The surface this binder covered was a mostly helical, largely hydrophobic patch near the C-terminus of a BTB domain-containing protein from Panagrolaimus davidi.

Target sequence: MVGIILYTSWNPSSNAFFNEDTNIPIEIEVDFPESIVSRAIEFCYGKIDGIQGFEDELIEFAEKYSIKGLKEACFESYETQDVTIENICPLASAAFKYNLPSLKQDCLYFIIGSNVEISHEKLSELPVEFLVFIAKKYIARFS

Starting design, an 89-residue minibinder: ERRRRSSFSRAVRKLLEEVGDDGDDDEPFREFLKSLGFKSEDDLASFFEKNPKPVKKFIKEWLKNYDDSNYETLVALIAFIIYEFRRQQ

Co-folded model of the target and the binder:
């Protein structure tokens, strides 16, 4: 049995995770690592700095347990990251997996506008949807 | 148009030549470029600037026939497209 408190407000006056109307925590078994569960719970109490680096798992958690706002916070975490050669593969993957138009454009802008050398190995690691997206943007310039 | 397509197809093949002599694991990618007969990226880029309609048609037709069996060809095409984007900035 694994305890989860998903939508209970934190009460600063009592320093507790429940209000008094819900004095007994509801425990449910979860199929996620403890670190993901704890990050999702912290989000429910207003702490958002644990999202970056764990967005895919937290999105999965949020969908399974219907945690309001967590999925959107994960999308925002992806959309606010600066694209670099070190993170373009996971960011481009997320952009197409979750259909994030602004992130698609950020990845495009980085790869066509940066002076950073892009190896063939790196290009081969990019999602095929992103490669097709680049080609489609190129031919659109001839319209 | 038929003459433009044949000449343009050859120019596309020349497009990706010289792209990554500093790309150490580019042998299949380089073999693709060589099969296209490209002399240099600058020659084909100049051809693309002068002949934008054939370029558009070529890429559109190629993307229609794309599948997983020709992924390395897609990577080669994208490498040139990135070069072309960066050159024009």
């Amino acid at each position: 049995m694994v305890g989860i408190i998903l939508y209970t407000s934190w009460n600063p006056s009592s320093n507790a995770f429940f209000n008094e109307d819900t004095n007994i925590p509801i425990e449910i078994e979860v199929d996620f690592p403890e670190s993901i569960v704890s990050r999702a719970i912290e989000f429910c109490y207003g702490k958002i700095d644990g999202i970056q680096g764990f967005e895919d798992e937290l999105i999965e958690f949020a969908e399974k347990y219907s945690i309001k706002g967590l999925k959107e916070a994960c999308f925002e975490s992806y959309e606010t990251q600066d694209v670099t050669i070190e993170n373009i593969c996971p960011l481009a993957s997320a952009a197409f997996k979750y259909n994030l138009p602004s992130l698609k454009q950020d990845c495009l802008y980085f790869i066509i506008g940066s002076n950073v050398e892009i190896s063939h190995e790196k290009l081969s690691e990019l999602p095929v949807e992103f490669l097709v997206f680049i080609a489609k943007k190129y031919i659109a310039r001839f319209s | 148009e038929r003459r433009r397509r044949s000449s343009f197809s050859r120019a596309v093949r020349k497009l990706l030549e010289e792209v990554g002599d500093d790309g150490d694991d580019d042998e299949p990618f380089r073999e693709f470029l060589k099969s296209l007969g490209f002399k240099s990226e600058d020659d084909l880029a100049s051809f693309f600037e002068k002949n934008p309609k054939p370029v558009k048609k070529f890429i559109k037709e190629w993307l229609k026939n794309y599948d997983d069996s020709n992924y390395e060809t897609l990577v080669a095409l994208i490498a040139f497209i990135i070069y072309e984007f960066r050159r024009q900035q």

Nobody measured binding here; every structure and every effect came from a computational prediction.

The patch ran from the target's Ile111 to Phe142. The binder's helix 5 lay across it, from Tyr71 beside target Val128 to Arg86 at the backbone around target Ser114, while helix 4 covered target Ala135, Tyr138, Ile139 and Phe142. Each step made one mutation in the template, meaning the best design so far, which at first was the starting design.

The first step was Ile81Arg, and its predicted consequence was greatly weakened binding. Ile81, on helix 5, had rested against the target's Ala135 and Tyr138. With arginine there, the binder could not be placed reliably, so there were no new contacts to read. A long, charged side chain was probably a poor match for a spot lined by a methyl group and an aromatic ring.

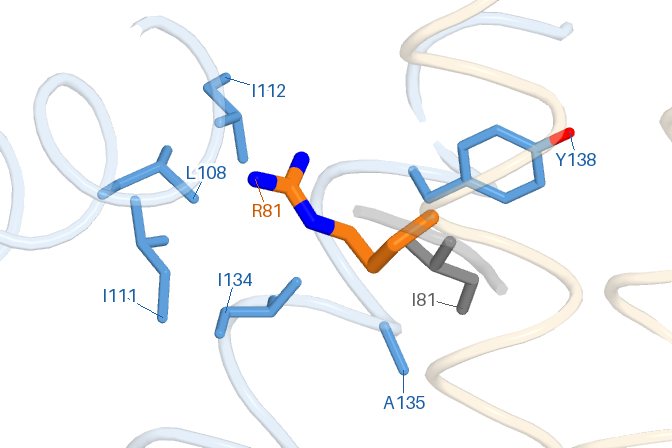
Ile81Arg, laid onto the template's pose near target Ile134, Ala135 and Tyr138, with the old side chain in gray, the new one in orange and target residues in blue. Here and below, any dashes link polar atoms that lie close in one sampled model; the description keeps to bonds found in a majority of the models.

Relative to the template, Ile81Val seemed in the prediction to disfavor complex formation. Valine kept the greasy, branched character of isoleucine with one carbon fewer, yet the complex again became uncertain. Taken with the larger loss for arginine, this suggested that the spot between target Ala135 and Tyr138 needed a hydrophobic side chain with enough reach.

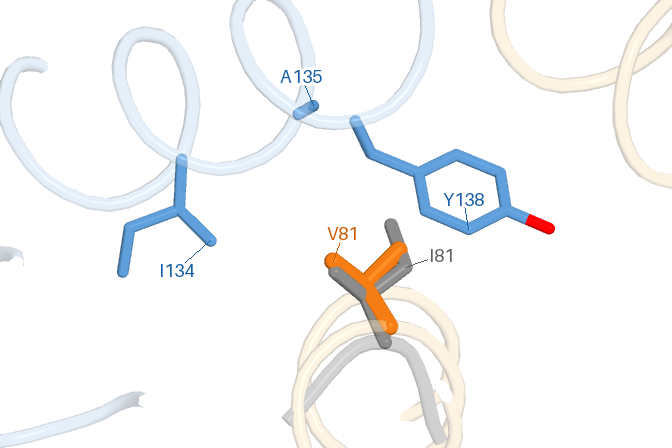
Ile81Val beside target Ile134, Ala135 and Tyr138.

Glu72Asn was predicted to be highly detrimental to binding. Glu72, early in helix 5, had only grazed the target's His120 and Ser124, and the shorter, neutral asparagine left no dependable arrangement of the two chains. Such light contact did not explain so large a loss, although asparagine's poorer fit in helices may have contributed.

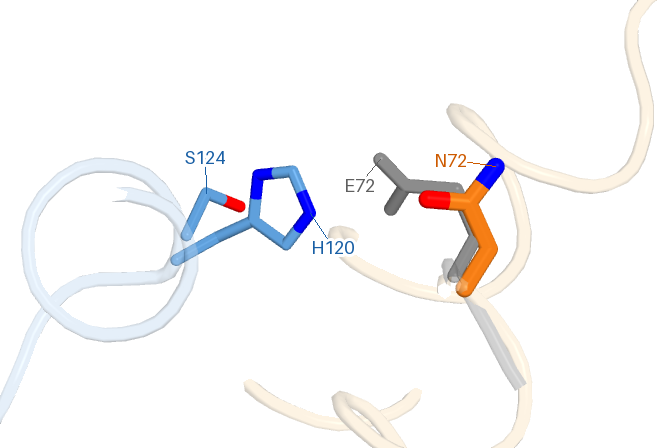
Glu72Asn near target His120 and Ser124.

The computed consequence of Glu72Tyr was also much weaker binding. An aromatic ring might have made more of target His120, but the binder's position became doubtful instead. Since a small amide and a large ring both fared badly, glutamate's charge or its support of the helix may have mattered more than its contacts implied.

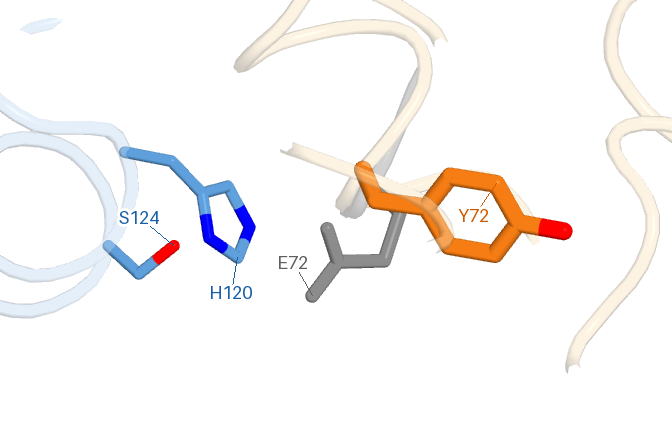
Glu72Tyr near target His120 and Ser124.

Pro52Leu appeared, in the model, to strongly disfavor the complex. Pro52 sat at the beginning of helix 4, against the ring of target Phe142. Leucine was hydrophobic too, but gave no trustworthy binding geometry. Proline's compact ring and restricted backbone may have set the start of the helix in a way leucine could not.

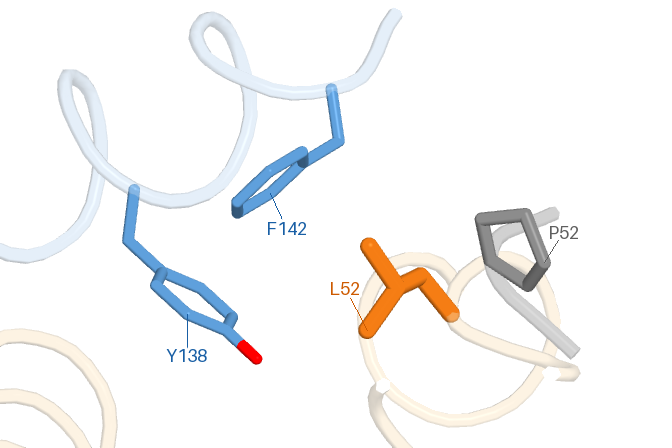
Pro52Leu with target Tyr138 and Phe142.

Ile59Phe was expected to be detrimental relative to the template. From the middle of helix 4, Ile59 had nestled against the target's Tyr138 and Ile139. The phenylalanine variant had no clear docking, perhaps because a broad, rigid ring crowded a space already filled by isoleucine.

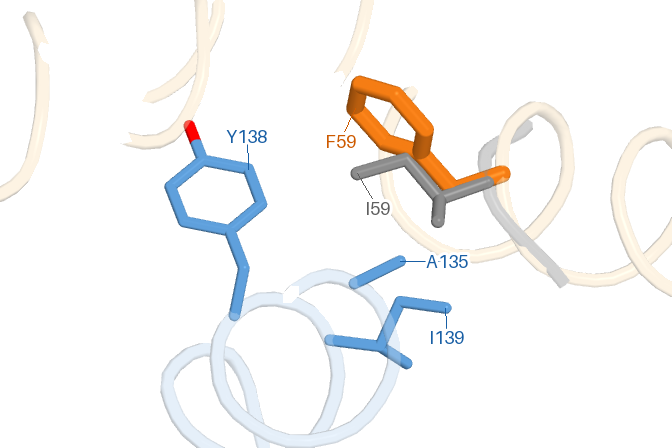
Ile59Phe among target Ala135, Tyr138 and Ile139.

The modelled consequence of Phe85Thr was weakened binding. Phe85, late in helix 5, had bridged the target's Ile112, Tyr138 and Arg141. Threonine was small and partly polar, and with it the interface could not be resolved. It probably lacked the nonpolar surface to span those residues.

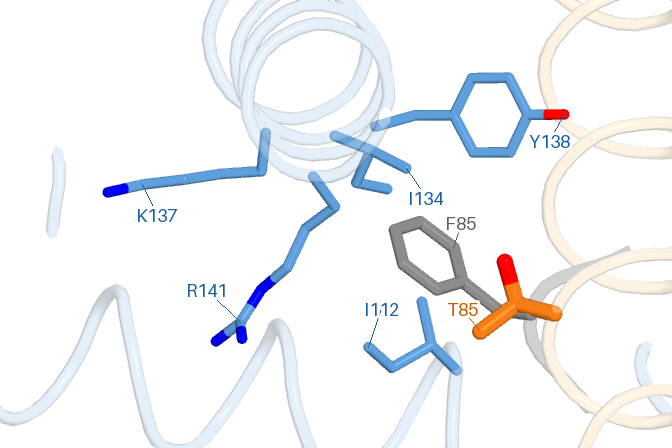
Phe85Thr facing target Ile112, Tyr138 and Arg141.

Val75Phe was predicted to disfavor complex formation heavily. Val75, on helix 5, had fitted against the target's His120 and Leu123, whereas the phenylalanine variant found no convincing placement. A plausible reading was that the chains approached too closely here to admit a ring.

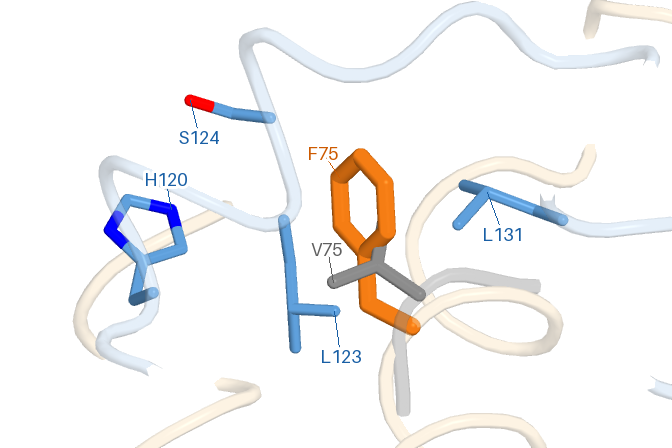
Val75Phe beside target His120, Leu123 and Ser124.

Phe29Trp was likely, by the prediction, to be detrimental to binding. Phe29 belonged to helix 2 and had no consistent contact with the target, yet tryptophan made the whole complex uncertain. The contacts offered no explanation; the larger ring may have disturbed the binder's own fold.

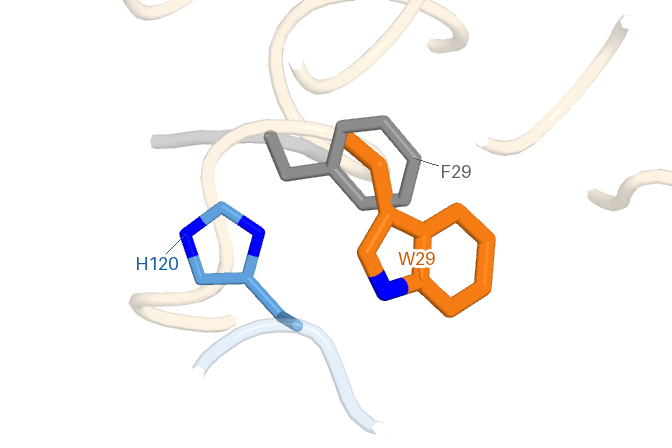
Phe29Trp, with target His120 drawn.

For Phe85Tyr, the predicted consequence was weaker binding. Only a hydroxyl was added to the ring that had lain among target Ile112, Tyr138 and Arg141, but the binder no longer settled into a credible position. As with threonine, a polar group may have been unwelcome in this nest of side chains.

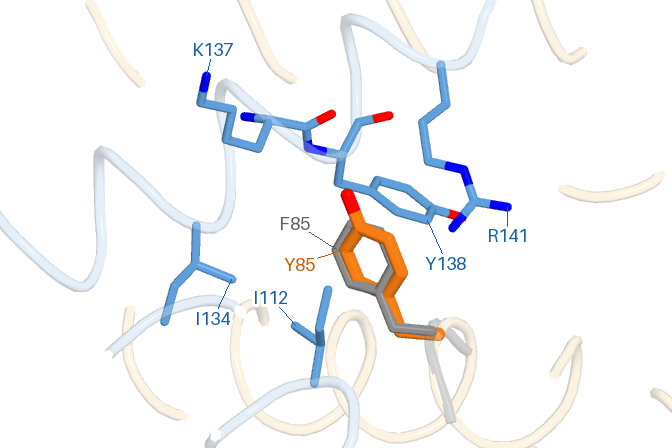
Phe85Tyr facing target Ile112, Tyr138 and Arg141.

Relative to the template, Tyr71Lys seemed to favor complex formation in the model. At the start of helix 5, Tyr71 had hydrogen-bonded to the backbone of target Ser124 and Leu126 and leaned on Ser124, Val128 and Leu131. Lysine kept the backbone bonds and the Val128 contact but gave up the other packing. Elsewhere, binder Val55 left target Phe142, and the hydrogen bonds from binder Lys56 to target Ser143 and from binder Arg86 to the target's Ser114 side chain disappeared.

These losses did not account for a gain, though a flexible chain tipped with a positive charge may have suited the backbone carbonyls better than a rigid phenol. The Tyr71Lys design became the template.

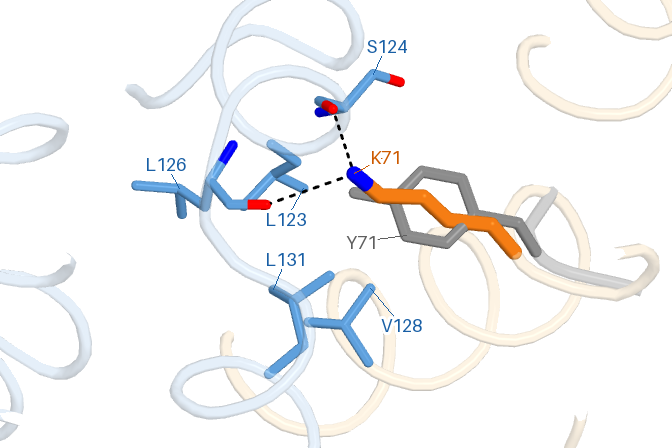
Tyr71Lys with target Ser124, Leu126, Val128 and Leu131.

Phe85Met was predicted to be roughly neutral for binding. In the new template, Phe85 touched the target's Ile112, Lys137, Tyr138 and Arg141. Methionine held on to just Ile112 and Tyr138, while binder Arg86 regained its bond to the Ser114 side chain. Alongside the threonine and tyrosine results from the earlier template, this suggested that a sizeable nonpolar group mattered more than aromaticity. Phe85 stayed.

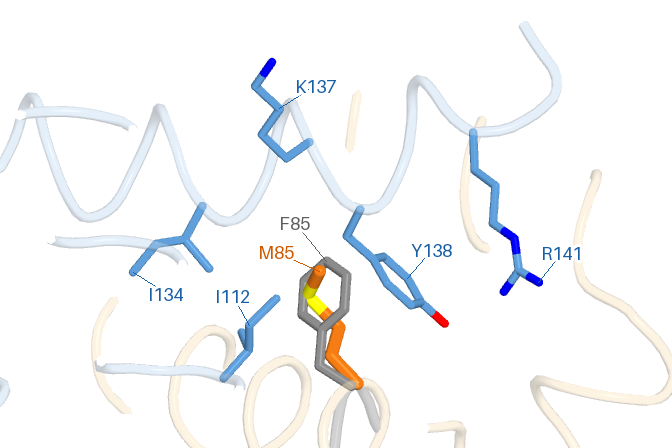
Phe85Met among target Ile112, Lys137, Tyr138 and Arg141.

The computed consequence of Glu84Arg was weakened binding. Glu84, on helix 5, had lain against target Tyr138. Arginine kept that contact and reached Phe142 too, and hydrogen bonds appeared from binder Glu72 to target His120 and from binder Arg86 to target Ser114. The added contacts did not explain the decline. One possibility was that positive charge sat poorly near the target's Lys137 and Arg141.

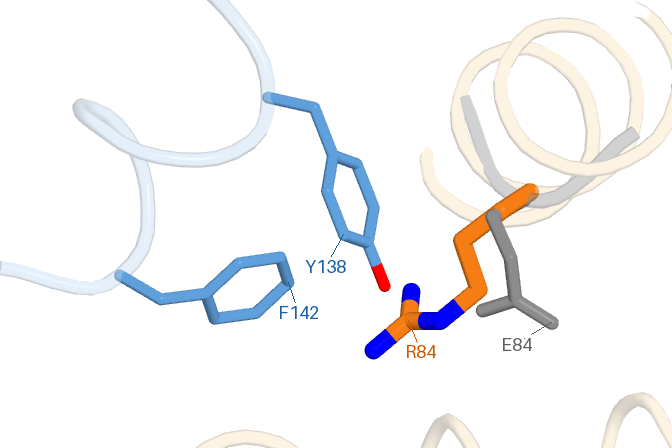
Glu84Arg beside target Tyr138 and Phe142.

Leu15Tyr seemed to leave predicted complex formation about where it was. Neither leucine nor tyrosine at this helix 1 position made lasting contact with the target, which fitted the lack of effect. Binder Lys56 recovered its hydrogen bond to target Ser143 without evident benefit, and the mutation was not carried forward.

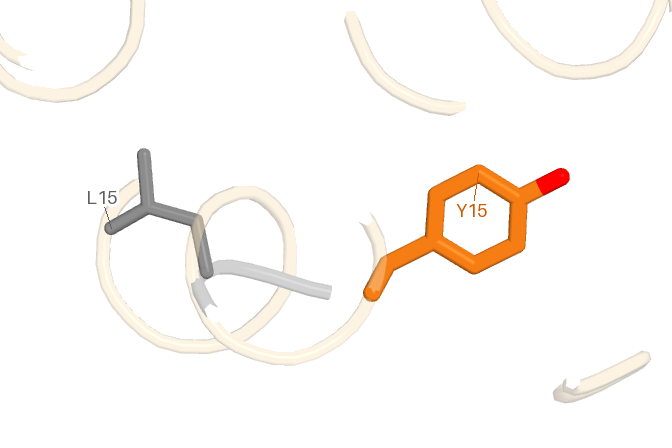
Leu15Tyr, with the old binder laid onto the new pose and no target residue near enough to draw.

Ile78Lys was expected to be severely detrimental to binding. Ile78 sat in the middle of helix 5, against the target's Leu131, Ile134 and Ala135, and with lysine no reliable complex emerged. The mutation probably forced a charge into the hydrophobic center of the patch, where it would lose its water and find no partner.

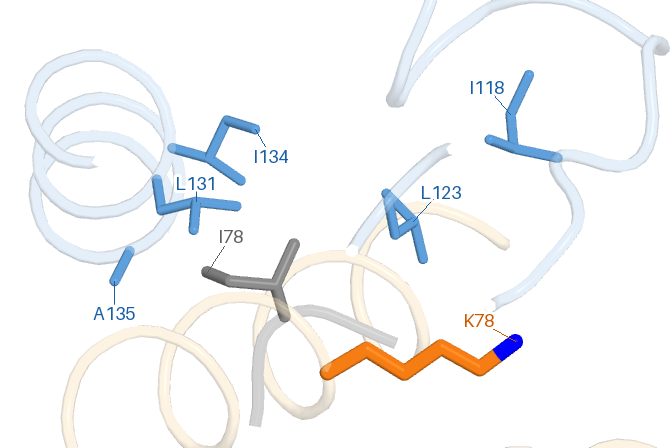
Ile78Lys among target Leu123, Leu131, Ile134 and Ala135.

The modelled consequence of Glu84Ala was essentially preserved binding. Alanine only brushed target Tyr138, where glutamate had rested fully. Binder Gln88 picked up a contact with target Phe142 as binder Pro52 lost its own, and binder Arg86 again bonded to the target's Ser114 side chain. Shedding the charge may have roughly offset the lost packing. The template was unchanged.

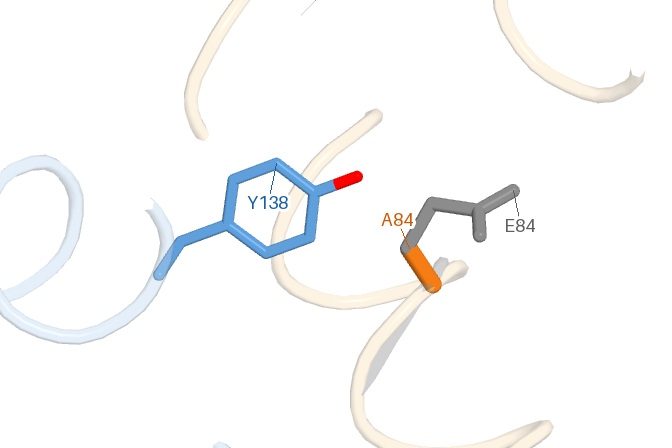
Glu84Ala next to target Tyr138.

Relative to the template, Glu84Met was predicted to favor complex formation strongly. Methionine lay against target Tyr138 just as glutamate had, so the difference presumably came from the nature of the contact. Glutamate and arginine had length but carried charge, and alanine was uncharged but short. Methionine could cover the aromatic ring with a long, nonpolar, polarizable side chain. This mutation joined Tyr71Lys in the template.

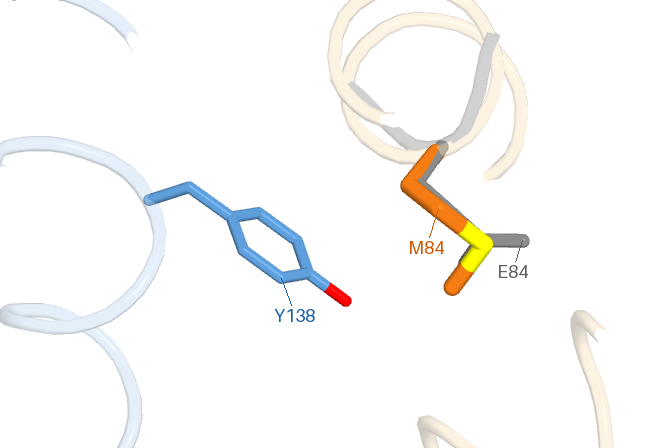
Glu84Met next to target Tyr138.

Arg86Lys was likely, on the computed evidence, neutral for binding. Near the end of helix 5, Arg86 had donated hydrogen bonds to the backbone of target Ile111, Ser114 and Val116. Lysine kept those to Ser114 and Val116 and rested against Ile112, while binder Ile82 gained a contact with target Leu123. Either positive side chain apparently served these carbonyls, and Arg86 was retained.

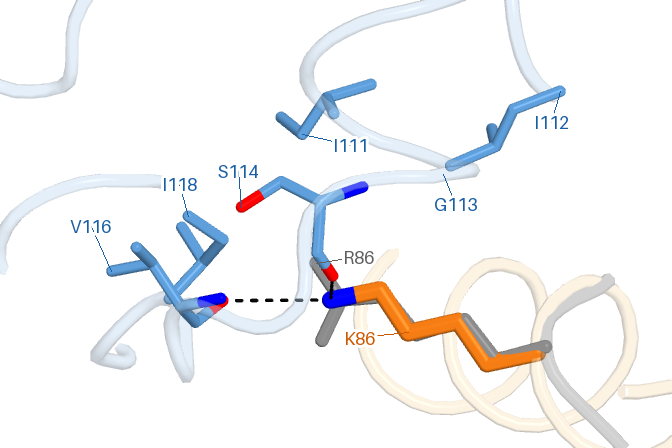
Arg86Lys with target Ile111, Ile112, Ser114 and Val116.

The best design overall was Tyr71Lys + Glu84Met, with a confidently modelled interface and much better predicted binding than the starting design.

Final sequence: ERRRRSSFSRAVRKLLEEVGDDGDDDEPFREFLKSLGFKSEDDLASFFEKNPKPVKKFIKEWLKNYDDSNKETLVALIAFIIYMFRRQQ

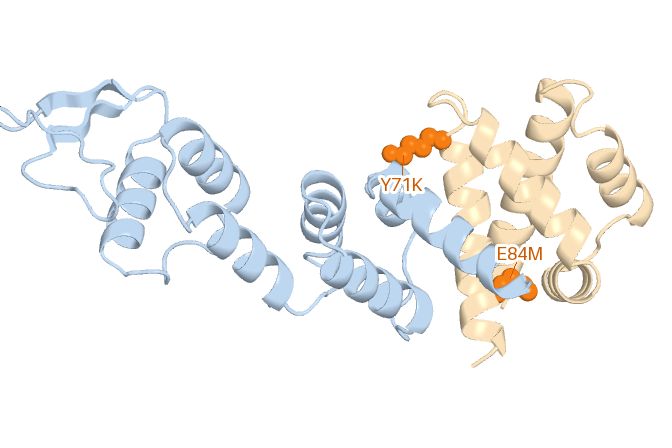
The whole final complex, with the target in pale blue, the binder in pale orange and the side chains of Tyr71Lys + Glu84Met as orange spheres.

What the predictions favored against this target was a closely fitted hydrophobic stripe along binder helix 5. Val75 met target His120 and Leu123, Ile78 filled the center at Leu131, Ile134 and Ala135, and Ile81 lay on Ala135 and Tyr138. The target's Tyr138 was the hub, also covered by binder Phe48, Ile59, Met84 and Phe85. Position 84 did best with a long, uncharged side chain, and position 85 with a sizeable nonpolar one, either phenylalanine or methionine. On helix 4, compact Pro52 and aliphatic Ile59 were preferred to the bulkier alternatives tried.

At the two ends of the stripe, the predictions favored positively charged hydrogen-bond donors aimed at the target's backbone: lysine at binder position 71 for Ser124, and arginine or lysine at 86 for Ser114 and Val116. They argued against positive charge at 78, 81 or 84, aromatic rings at 59 or 75, a shorter side chain at 81 and hydroxyl-bearing ones at 85. They also favored leaving binder Glu72 and Phe29 in place, although neither had much contact with the target.